Minibinder variants against glucose 1-dehydrogenase 2

The target was glucose 1-dehydrogenase 2 from Bacillota.

Target sequence: MDYNSLKMEQLGSVRDMFGLKGKKALVTGAAGGIGRSCAHAFAELGADVALMDISSRLTQLTGYAGYLETKFGIKAVPLTGDVADEESVDTFMEDAVREFGTLDILFSNAGIAGGVNRGSDISMEDWNKIIGINLTGMLLTGRYGANVMKRDGHGGSIIFTSSMSGAIINKKPETGARYAPGYPATKAAVRHLAKSMAMDYVEYGIRVNSISPGIILSGLHDGWDRAIMDEAARMIPMRRFGSLDEIMGVVAFLAGGLSSYMTGTDITVDGGYTVW

Starting binder: MRREDFSEEDVEEFEELAEAYLREMLEARRKLKESKDEEEAEELKEEVEEYAELIMSAHDAEEEAEEYLEARRRR

Here is the predicted structure of the unmutated complex.
């Protein structure tokens, strides 16, 4: 590497480096709020987007794909599958490549909070399900996405959805139960898995990073009991929930050229929840 | 809507509503691809967006109903 000169005229354009024109993205968990909003951000920035979720969400995926194509003029395709099943991951990845020719961006976001919360008495069935989706699914989707990027030799960006619950155990509310151990355990593992896979793929120009959202306001919380929401908000230093707008830009940042020197890192977006 | 008692028939109705909205949205998209009138094209784009919002709303309602029924079955 030549260190003899660095010139100011060699700086890139921040706006151009943020853009995703011509890029091909796959989003898993795309019917959910975070997945939809990030797919929206990718499409707005010029990427073609494959929207993947379970088969029962096909109507929503098809509707959202049509919306993105109409609004932004990019190609959007619905895909269905099961991230916990390797053959299914292979299939929907092949389908994405058939539609786009390649893959530049993978937002591996599919996940579940788990079923009925029984604390550490969680059934082995529920435990295995959450491990399969939240952790095994990240490995499988990441591996198969990276295989495409390696095959085509152009590098890429892989982003995993972790959680603030991967760093800290949420305070038990007065009127509810704490998370069962599967969710926080898988989310902690995901951020470390991202680091491990980042090292495996760095020689191929593939970056692997994670995002750790805090409590993000969804449509299901509209009109929810105000006292419950106020209690949850008091546990956050910013005294409010985050919005989907506040997540999608960070994911887009990790997808594009502004984060080109970042790999193996986690970005926490939690209103300060995990630092006090 | 919040704190409503949902039935299994409500889940089916939300699914059917989402599918009906999807059909309308796809028809609007088909018309948009054929349109040569700039004003008509803009109205069709708004229609596509409105139906997409309705599909998402029906899905959110379906999901709420499913969660209610699952919680009730666990008692």
């Amino acid at each position: 590497m030549d260190y003899n000169s660095l010139k100011m005229e060699q700086l890139g354009s921040v706006r151009d480096m943020f853009g995703l024109k011509g890029k091909k993205a796959l989003v898993t968990g795309a019917a959910g709020g975070i997945g939809r909003s990030c797919a929206h951000a990718f499409a707005e920035l010029g990427a073609d987007v494959a929207l993947m979720d379970i088969s029962s969400r096909l109507t929503q995926l098809t509707g959202y794909a049509g919306y993105l194509e109409t609004k932004f003029g990019i190609k959007a395709v619905p895909l269905t599958g099961d991230v916990a099943d390797e053959e299914s991951v292979d299939t929907f990845m092949e389908d994405a490549v058939r539609e786009f020719g390649t893959l530049d961006i993978l937002f591996s976001n599919a996940g579940i909070a788990g079923g009925v919360n029984r604390g550490s008495d969680i059934s082995m069935e529920d435990w295995n399900k959450i491990i399969g989706i939240n952790l095994t699914g990240m490995l499988l989707t990441g591996r198969y996405g990276a295989n495409v990027m390696k095959r085509d030799g152009h590098g890429g960006s892989i982003i995993f959805t972790s959680s603030m619950s991967g760093a800290i155990i949420n305070k038990k509310p007065e009127t509810g139960a704490r998370y069962a151990p599967g969710y926080p355990a898988t989310k902690a593992a995901v951020r470390h898995l991202a680091k491990s896979m980042a090292m495996d793929y760095v020689e191929y120009g593939i970056r692997v990073n994670s995002i750790s959202p805090g409590i993000i306001l969804s449509g299901l919380h509209d009109g929810w009991d105000r006292a419950i929401m106020d209690e949850a908000a008091r546990m956050i230093p910013m005294r409010r929930f985050g919005s989907l707008d506040e997540i999608m830009g960070v994911v887009a940042f990790l997808a594009g050229g502004l984060s080109s020197y970042m790999t193996g890192t986690d970005i926490t977006v939690d209103g300060g929840y995990t630092v006090w | 809507m919040r704190r409503e008692d949902f039935s299994e028939e409500d889940v089916e109705e939300f699914e059917e509503l989402a599918e009906a909205y999807l059909r309308e949205m796809l028809e609007a998209r088909r018309k948009l691809k054929e349109s040569k009138d700039e004003e008509e094209a803009e109205e069709l784009k708004e229609e596509v967006e409105e139906y997409a919002e309705l599909i998402m709303s029906a899905h959110d309602a379906e999901e709420e109903a499913e969660e209610y029924l699952e919680a009730r079955r666990r008692r």

All structures were modelled, and every verdict on binding is a prediction from those models, not a measurement.

The first variant changed the binder's arginine 29 to methionine and glutamate 63 to serine, and was predicted to be harmful. Arg29, on helix 1, had formed a salt bridge with the target's Glu69, and Glu63, on helix 2, another with the target's Arg57. Methionine still lay against the target's Gly66, and serine grazed Arg57, but neither carries a charge. Losing these ion pairs was the likely cost, and the starting design remained the running best.

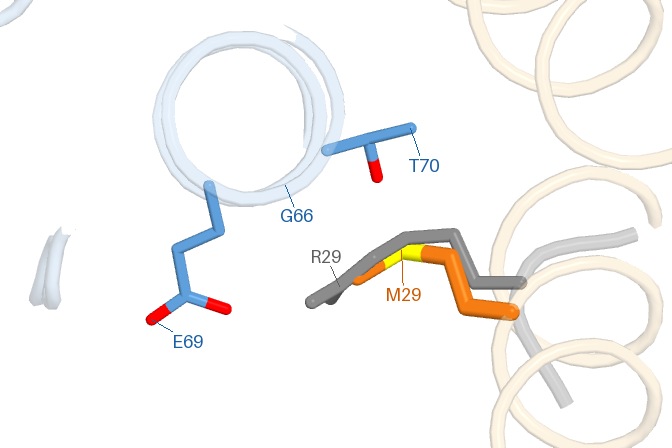
Arginine 29 to methionine beside the target's Gly66, Glu69 and Thr70, with the old side chain gray, the new one orange and target residues blue. Here and below, any dashes link polar atoms that lie close in one sampled model; only those that persist from model to model count as bonds in the text.

Changing arginine 3 to lysine and methionine 25 to tyrosine was predicted to be very harmful. Arg3, in the binder's N-terminal loop, had paired with the target's Asp225, while Met25 on helix 1 rested on the target's Gly63. The variant could not be placed reliably on the target. A rigid ring may have been too bulky so close to the target's backbone, though the lysine could also have contributed.

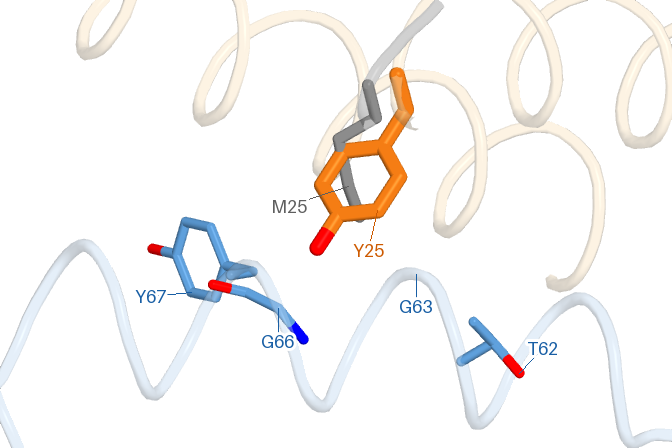
Methionine 25 to tyrosine, with the target's Thr62, Gly63, Gly66 and Tyr67.

Glutamate 19 to threonine, lysine 45 to glutamate and valine 48 to tryptophan were together predicted to be strongly harmful, leaving no dependable binding pose. Glu19 had only brushed the target's Thr59, but Lys45 and Val48 on helix 2 both sat against the target's Thr70. Tryptophan may have overfilled the valine's space, and the new glutamate may have been repelled by the target's nearby Glu69.

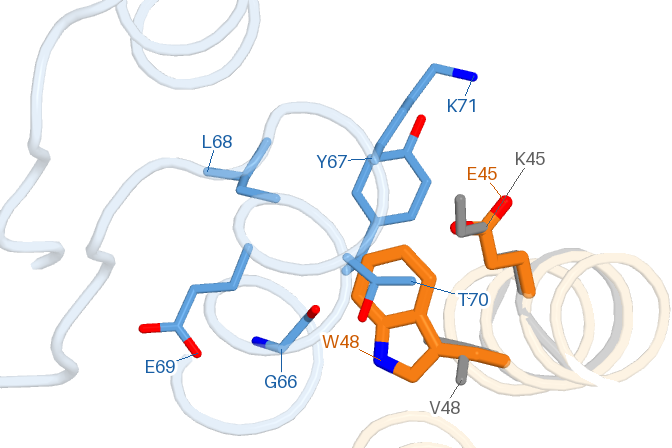
Valine 48 to tryptophan and lysine 45 to glutamate, laid onto the earlier pose beside target residues Gly66 to Lys71.

A variant with glutamate 15 to lysine and histidine 59 to serine was predicted to be helpful and became the running best. Position 15 made no lasting target contact in either form. His59, on helix 2, had leaned on the target's Arg57 and Gln60 and hydrogen bonded to the latter, whereas serine kept only the packing against Gln60. The contacts did not explain the gain, although a smaller side chain may have let the helix settle more comfortably.

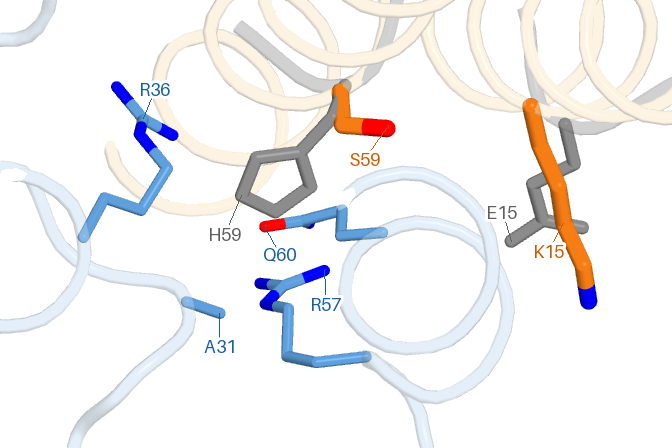
Histidine 59 to serine and glutamate 15 to lysine, with the target's Ala31, Arg36, Arg57 and Gln60.

Arginine 3 to lysine, arginine 29 to serine, glutamate 49 to aspartate and methionine 56 to lysine made a variant predicted to be very harmful, with no trustworthy pose. Arg3 had by then only skimmed the target, but Arg29 had bonded to the target's Glu69 and Thr70, and Glu49 had met its Tyr67 and Lys71. Shorter replacements probably could not reach as far. Met56 had nestled among the target's Arg36, Gln60 and Tyr64, where lysine would bring a positive charge up against the arginine.

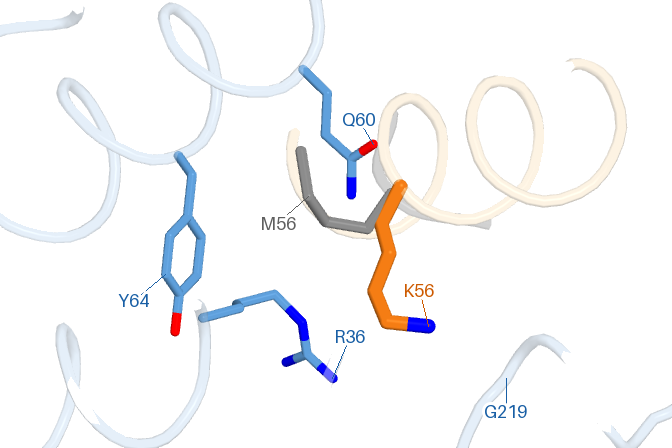
Methionine 56 to lysine, with the target's Arg36, Gln60, Tyr64 and Gly219.

Substantial harm was also predicted for serine 59 to glutamate, glutamate 64 to glutamine, glutamate 67 to arginine and arginine 75 to lysine. Glu59 still touched the target's Gln60 and gained a salt bridge to its Arg57, but the binder's Glu66 lost its own bridge to that arginine, and Met56 lost contact with Gln60. Gln64 just reached the target's Asp222, while positions 67 and 75 stayed clear. The larger residue at 59 may have displaced existing contacts, which would fit the earlier preference for serine over histidine.

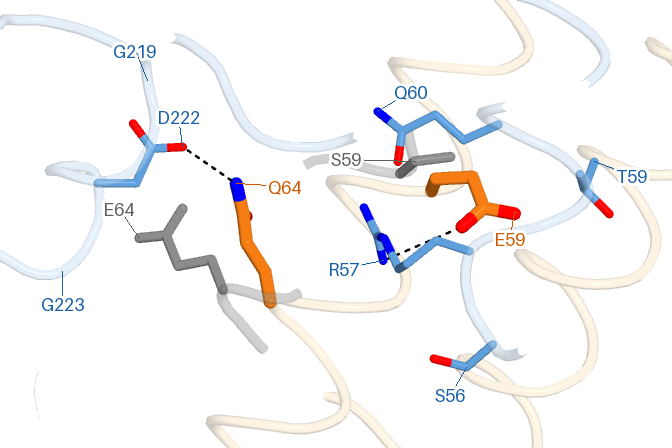
Serine 59 to glutamate and glutamate 64 to glutamine, with target residues including Arg57, Gln60 and Asp222.

Three substitutions on helix 2, alanine 52 to valine, isoleucine 55 to valine and methionine 56 to phenylalanine, were predicted to be helpful. Ala52 had touched only the target's Tyr67, and valine also reached Gly63 and Tyr64. Val55 kept the target's Thr59 and added Gln60. Phe56 retained methionine's neighbors and extended to the target's Ala31. Fuller nonpolar packing along the target helix seemed to outweigh the loss of salt bridges from the binder's Asp60 and Glu66 to the target's Arg36 and Arg57, respectively. All three were carried into the running best.

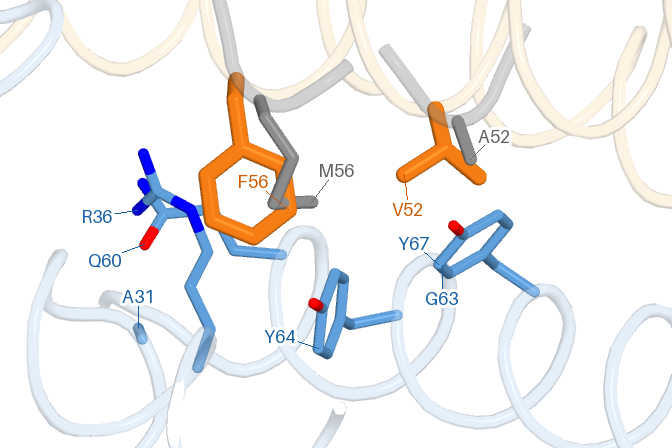
Methionine 56 to phenylalanine and alanine 52 to valine among the target's Ala31, Arg36, Gln60, Gly63, Tyr64 and Tyr67.

Leucine 26 to glutamine, glutamate 42 to glutamine and alanine 71 to phenylalanine were predicted to be harmless but brought no gain, and were not kept. None of the original residues had engaged the target consistently. Gln26 came just within reach of the target's Thr62, and the binder's Met25 picked up the target's Gly66, apparently too little to matter.

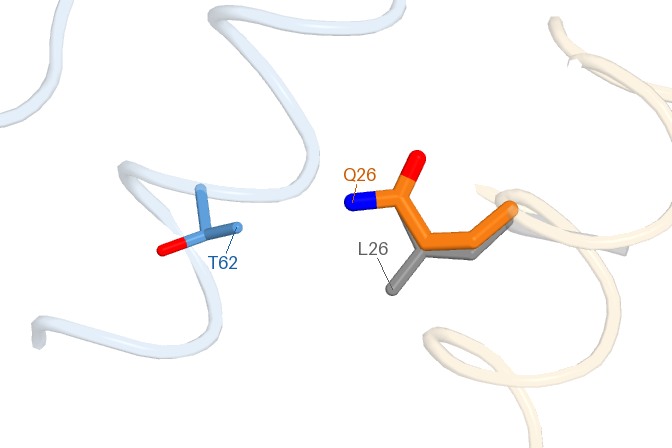
Leucine 26 to glutamine near the target's Thr62.

The prediction for glutamate 4 to arginine, leucine 17 to glutamine and glutamate 47 to lysine was likewise neutral, and the running best stood. These binder positions made no stable target contact before or after, which probably explained why even charge reversals were tolerated.

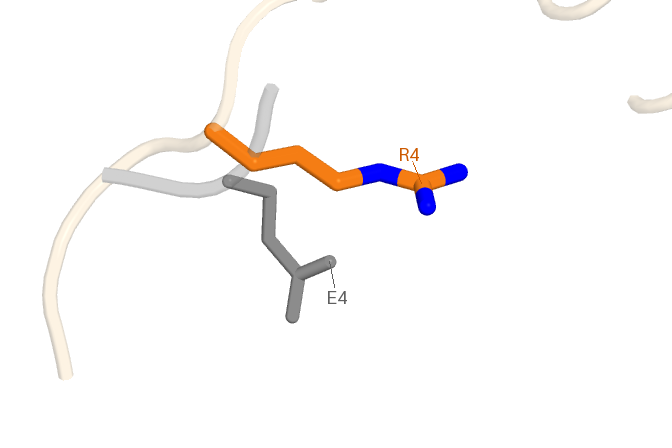
Glutamate 4 to arginine, with no target residue close enough to be drawn.

Combining methionine 1 to glutamine, methionine 25 to alanine, glutamate 47 to leucine and aspartate 60 to arginine was predicted to be harmless, and the variant was set aside. Position 1 lost a faint touch on the target loop around Trp224, position 25 lost the target's Gly63, and position 47 remained out of contact. Unlike the aspartate, Arg60 packed against the target's Leu220 and hydrogen bonded to its backbone, while the binder's Glu63 gained a hydrogen bond to the target's Gln60. Gains and losses may have cancelled, or all may have been minor.

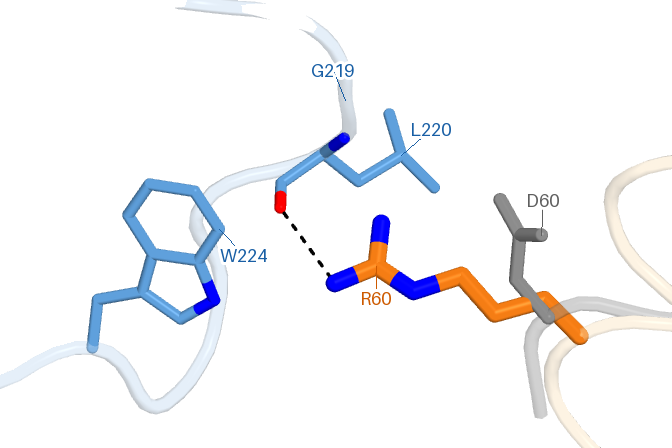
Aspartate 60 to arginine beside the target's Gly219, Leu220 and Trp224.

Methionine 1 to valine, glutamate 49 to aspartate, phenylalanine 56 to alanine and glutamate 63 to serine were predicted to be severely harmful, and no convincing complex emerged. Met1 had been marginal, but alanine would vacate the space Phe56 filled among the target's Ala31, Arg36, Gln60 and Tyr64. The salt bridges from Glu49 to the target's Lys71 and from Glu63 to its Arg57 were also at stake, so the damage could not be assigned to one position.

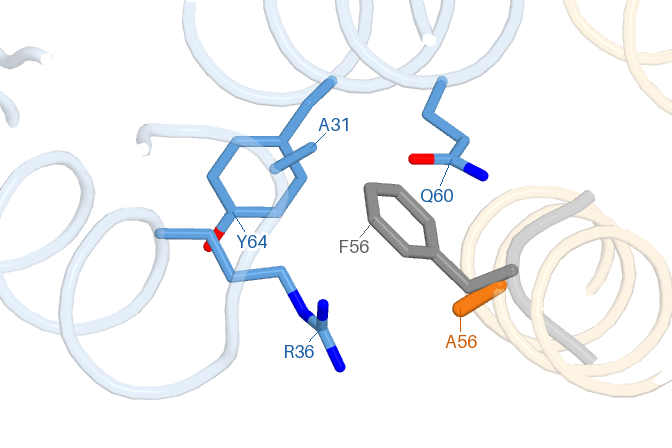
Phenylalanine 56 to alanine, laid onto the earlier pose with the target's Ala31, Arg36, Gln60 and Tyr64.

The variant carrying methionine 1 to tyrosine, arginine 29 to serine, valine 48 to threonine and glutamate 63 to tyrosine was predicted to be very harmful too, and its pose was uncertain. Met1 had hardly engaged the target, whereas Arg29 had tied together the target's Gly66 backbone, Glu69 and Thr70, a span beyond serine. Threonine made Val48's contact site on Thr70 more polar, and Tyr63 offered no charge for the target's Arg57. As in the first variant, removing both charged partners plausibly hurt.

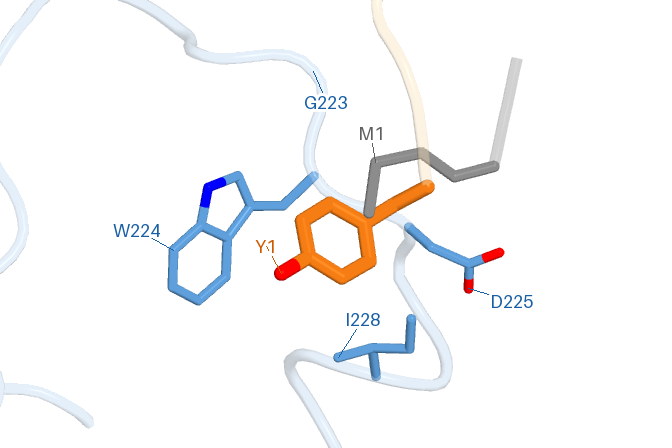
Methionine 1 to tyrosine near the target's Gly223, Trp224, Asp225 and Ile228.

Serine 35 to threonine, serine 57 to glutamate, aspartate 60 to glutamate and glutamate 62 to lysine were predicted to be helpful, giving a new running best. None of the four had held a steady target contact. Glu60, one carbon longer than aspartate, formed a salt bridge with the target's Arg36 and both packed against Leu220 and hydrogen bonded to its backbone. Arginine here had reached Leu220 too, but could not pair with Arg36, so length and negative charge together may have mattered. Lys62 bonded to the target's Ser56 backbone, and Glu63 to the target's Gln60. Glu57 merely grazed Leu220, and Thr35 stayed clear.

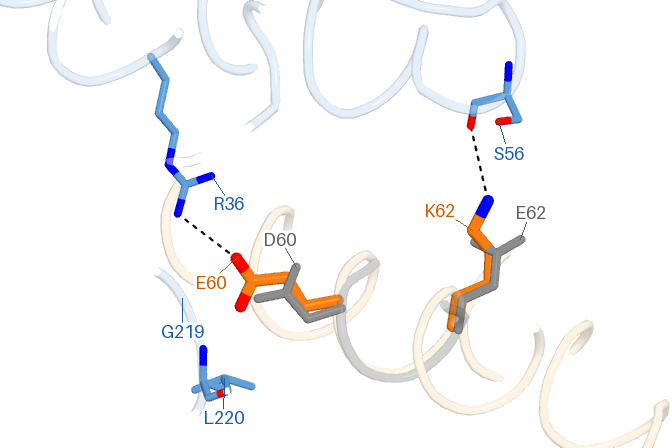
Aspartate 60 to glutamate and glutamate 62 to lysine, with the target's Arg36, Ser56, Gly219 and Leu220.

Arginine 2 to leucine, arginine 29 to threonine, lysine 45 to asparagine and arginine 74 to tryptophan were predicted to be highly harmful, with no reliable placement on the target. Arg2 had been uninvolved, but the shorter residues at 29 and 45 probably gave up the hold around the target's Glu69 and Thr70. Near the far end of helix 2, Arg74 had rested on the target's Val116 and paired with its Asp126, a salt bridge that tryptophan cannot form.

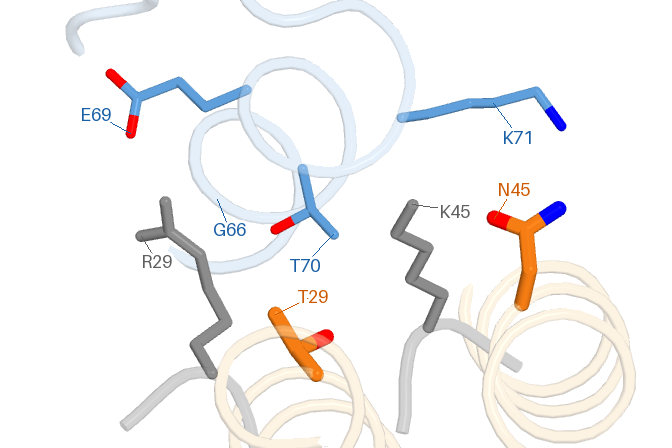
Arginine 29 to threonine and lysine 45 to asparagine, with the target's Gly66, Glu69, Thr70 and Lys71.

Glutamate 4 to arginine, glutamate 46 to aspartate and arginine 72 to glutamate were predicted to be harmless, leaving the running best unchanged. Neither the old nor the new side chains held on to the target, consistent with their having little effect.

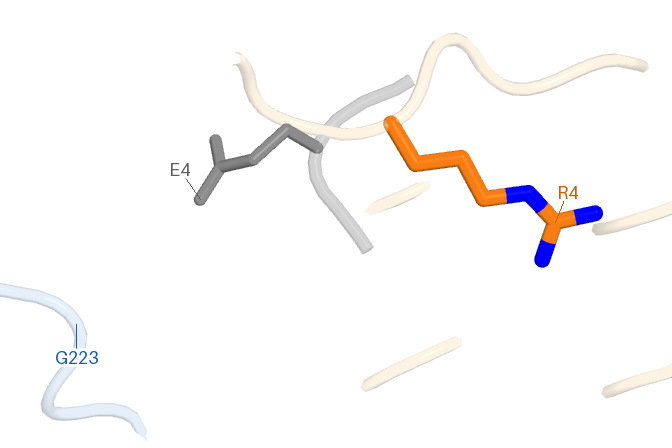
Glutamate 4 to arginine near the target's Gly223.

The overall best design carried Lys15, Thr35, Val52, Val55, Phe56, Glu57, Ser59, Glu60 and Lys62. It was predicted to bind far better than the start, with a confidently modelled interface.

Final binder: MRREDFSEEDVEEFKELAEAYLREMLEARRKLKETKDEEEAEELKEEVEEYVELVFEASEAKEEAEEYLEARRRR

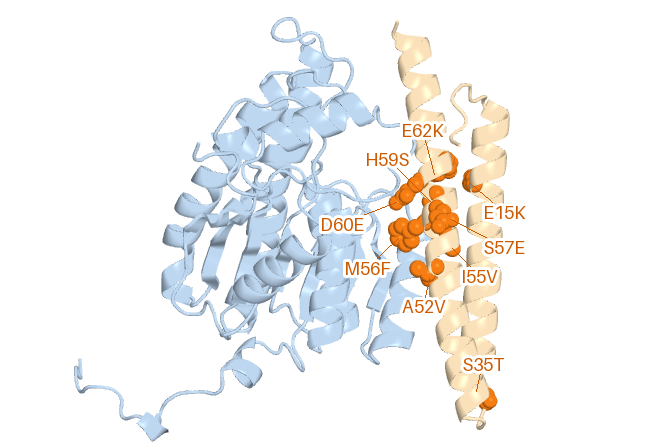
The whole final complex, with the target pale blue, the binder pale orange and side chains that differ from the start as orange spheres.

The predictions favored a binder that covered the target helix from Thr59 to Thr70 with close-fitting nonpolar side chains: leucine at 22, valines at 48, 52 and 55, and phenylalanine at 56, reaching toward the target's Ala31, Arg36 and Tyr64. Lys45 and Glu49 added packing against the target's Thr70 and Tyr67, and position 59 did best as a small serine.

Around this core, the models favored long charged side chains: Arg29 for the target's Glu69, Glu60 for its Arg36 and Leu220, Glu63 for its Arg57, Lys62 for its Ser56 backbone and Arg74 for its Asp126. Because substitutions always came in groups, each position's share remained an inference. The predictions argued against replacing Arg29 or Glu63 with uncharged residues, putting a small or positive residue at 56, and placing bulky aromatics at 25 or 48. Most positions away from the target tolerated change.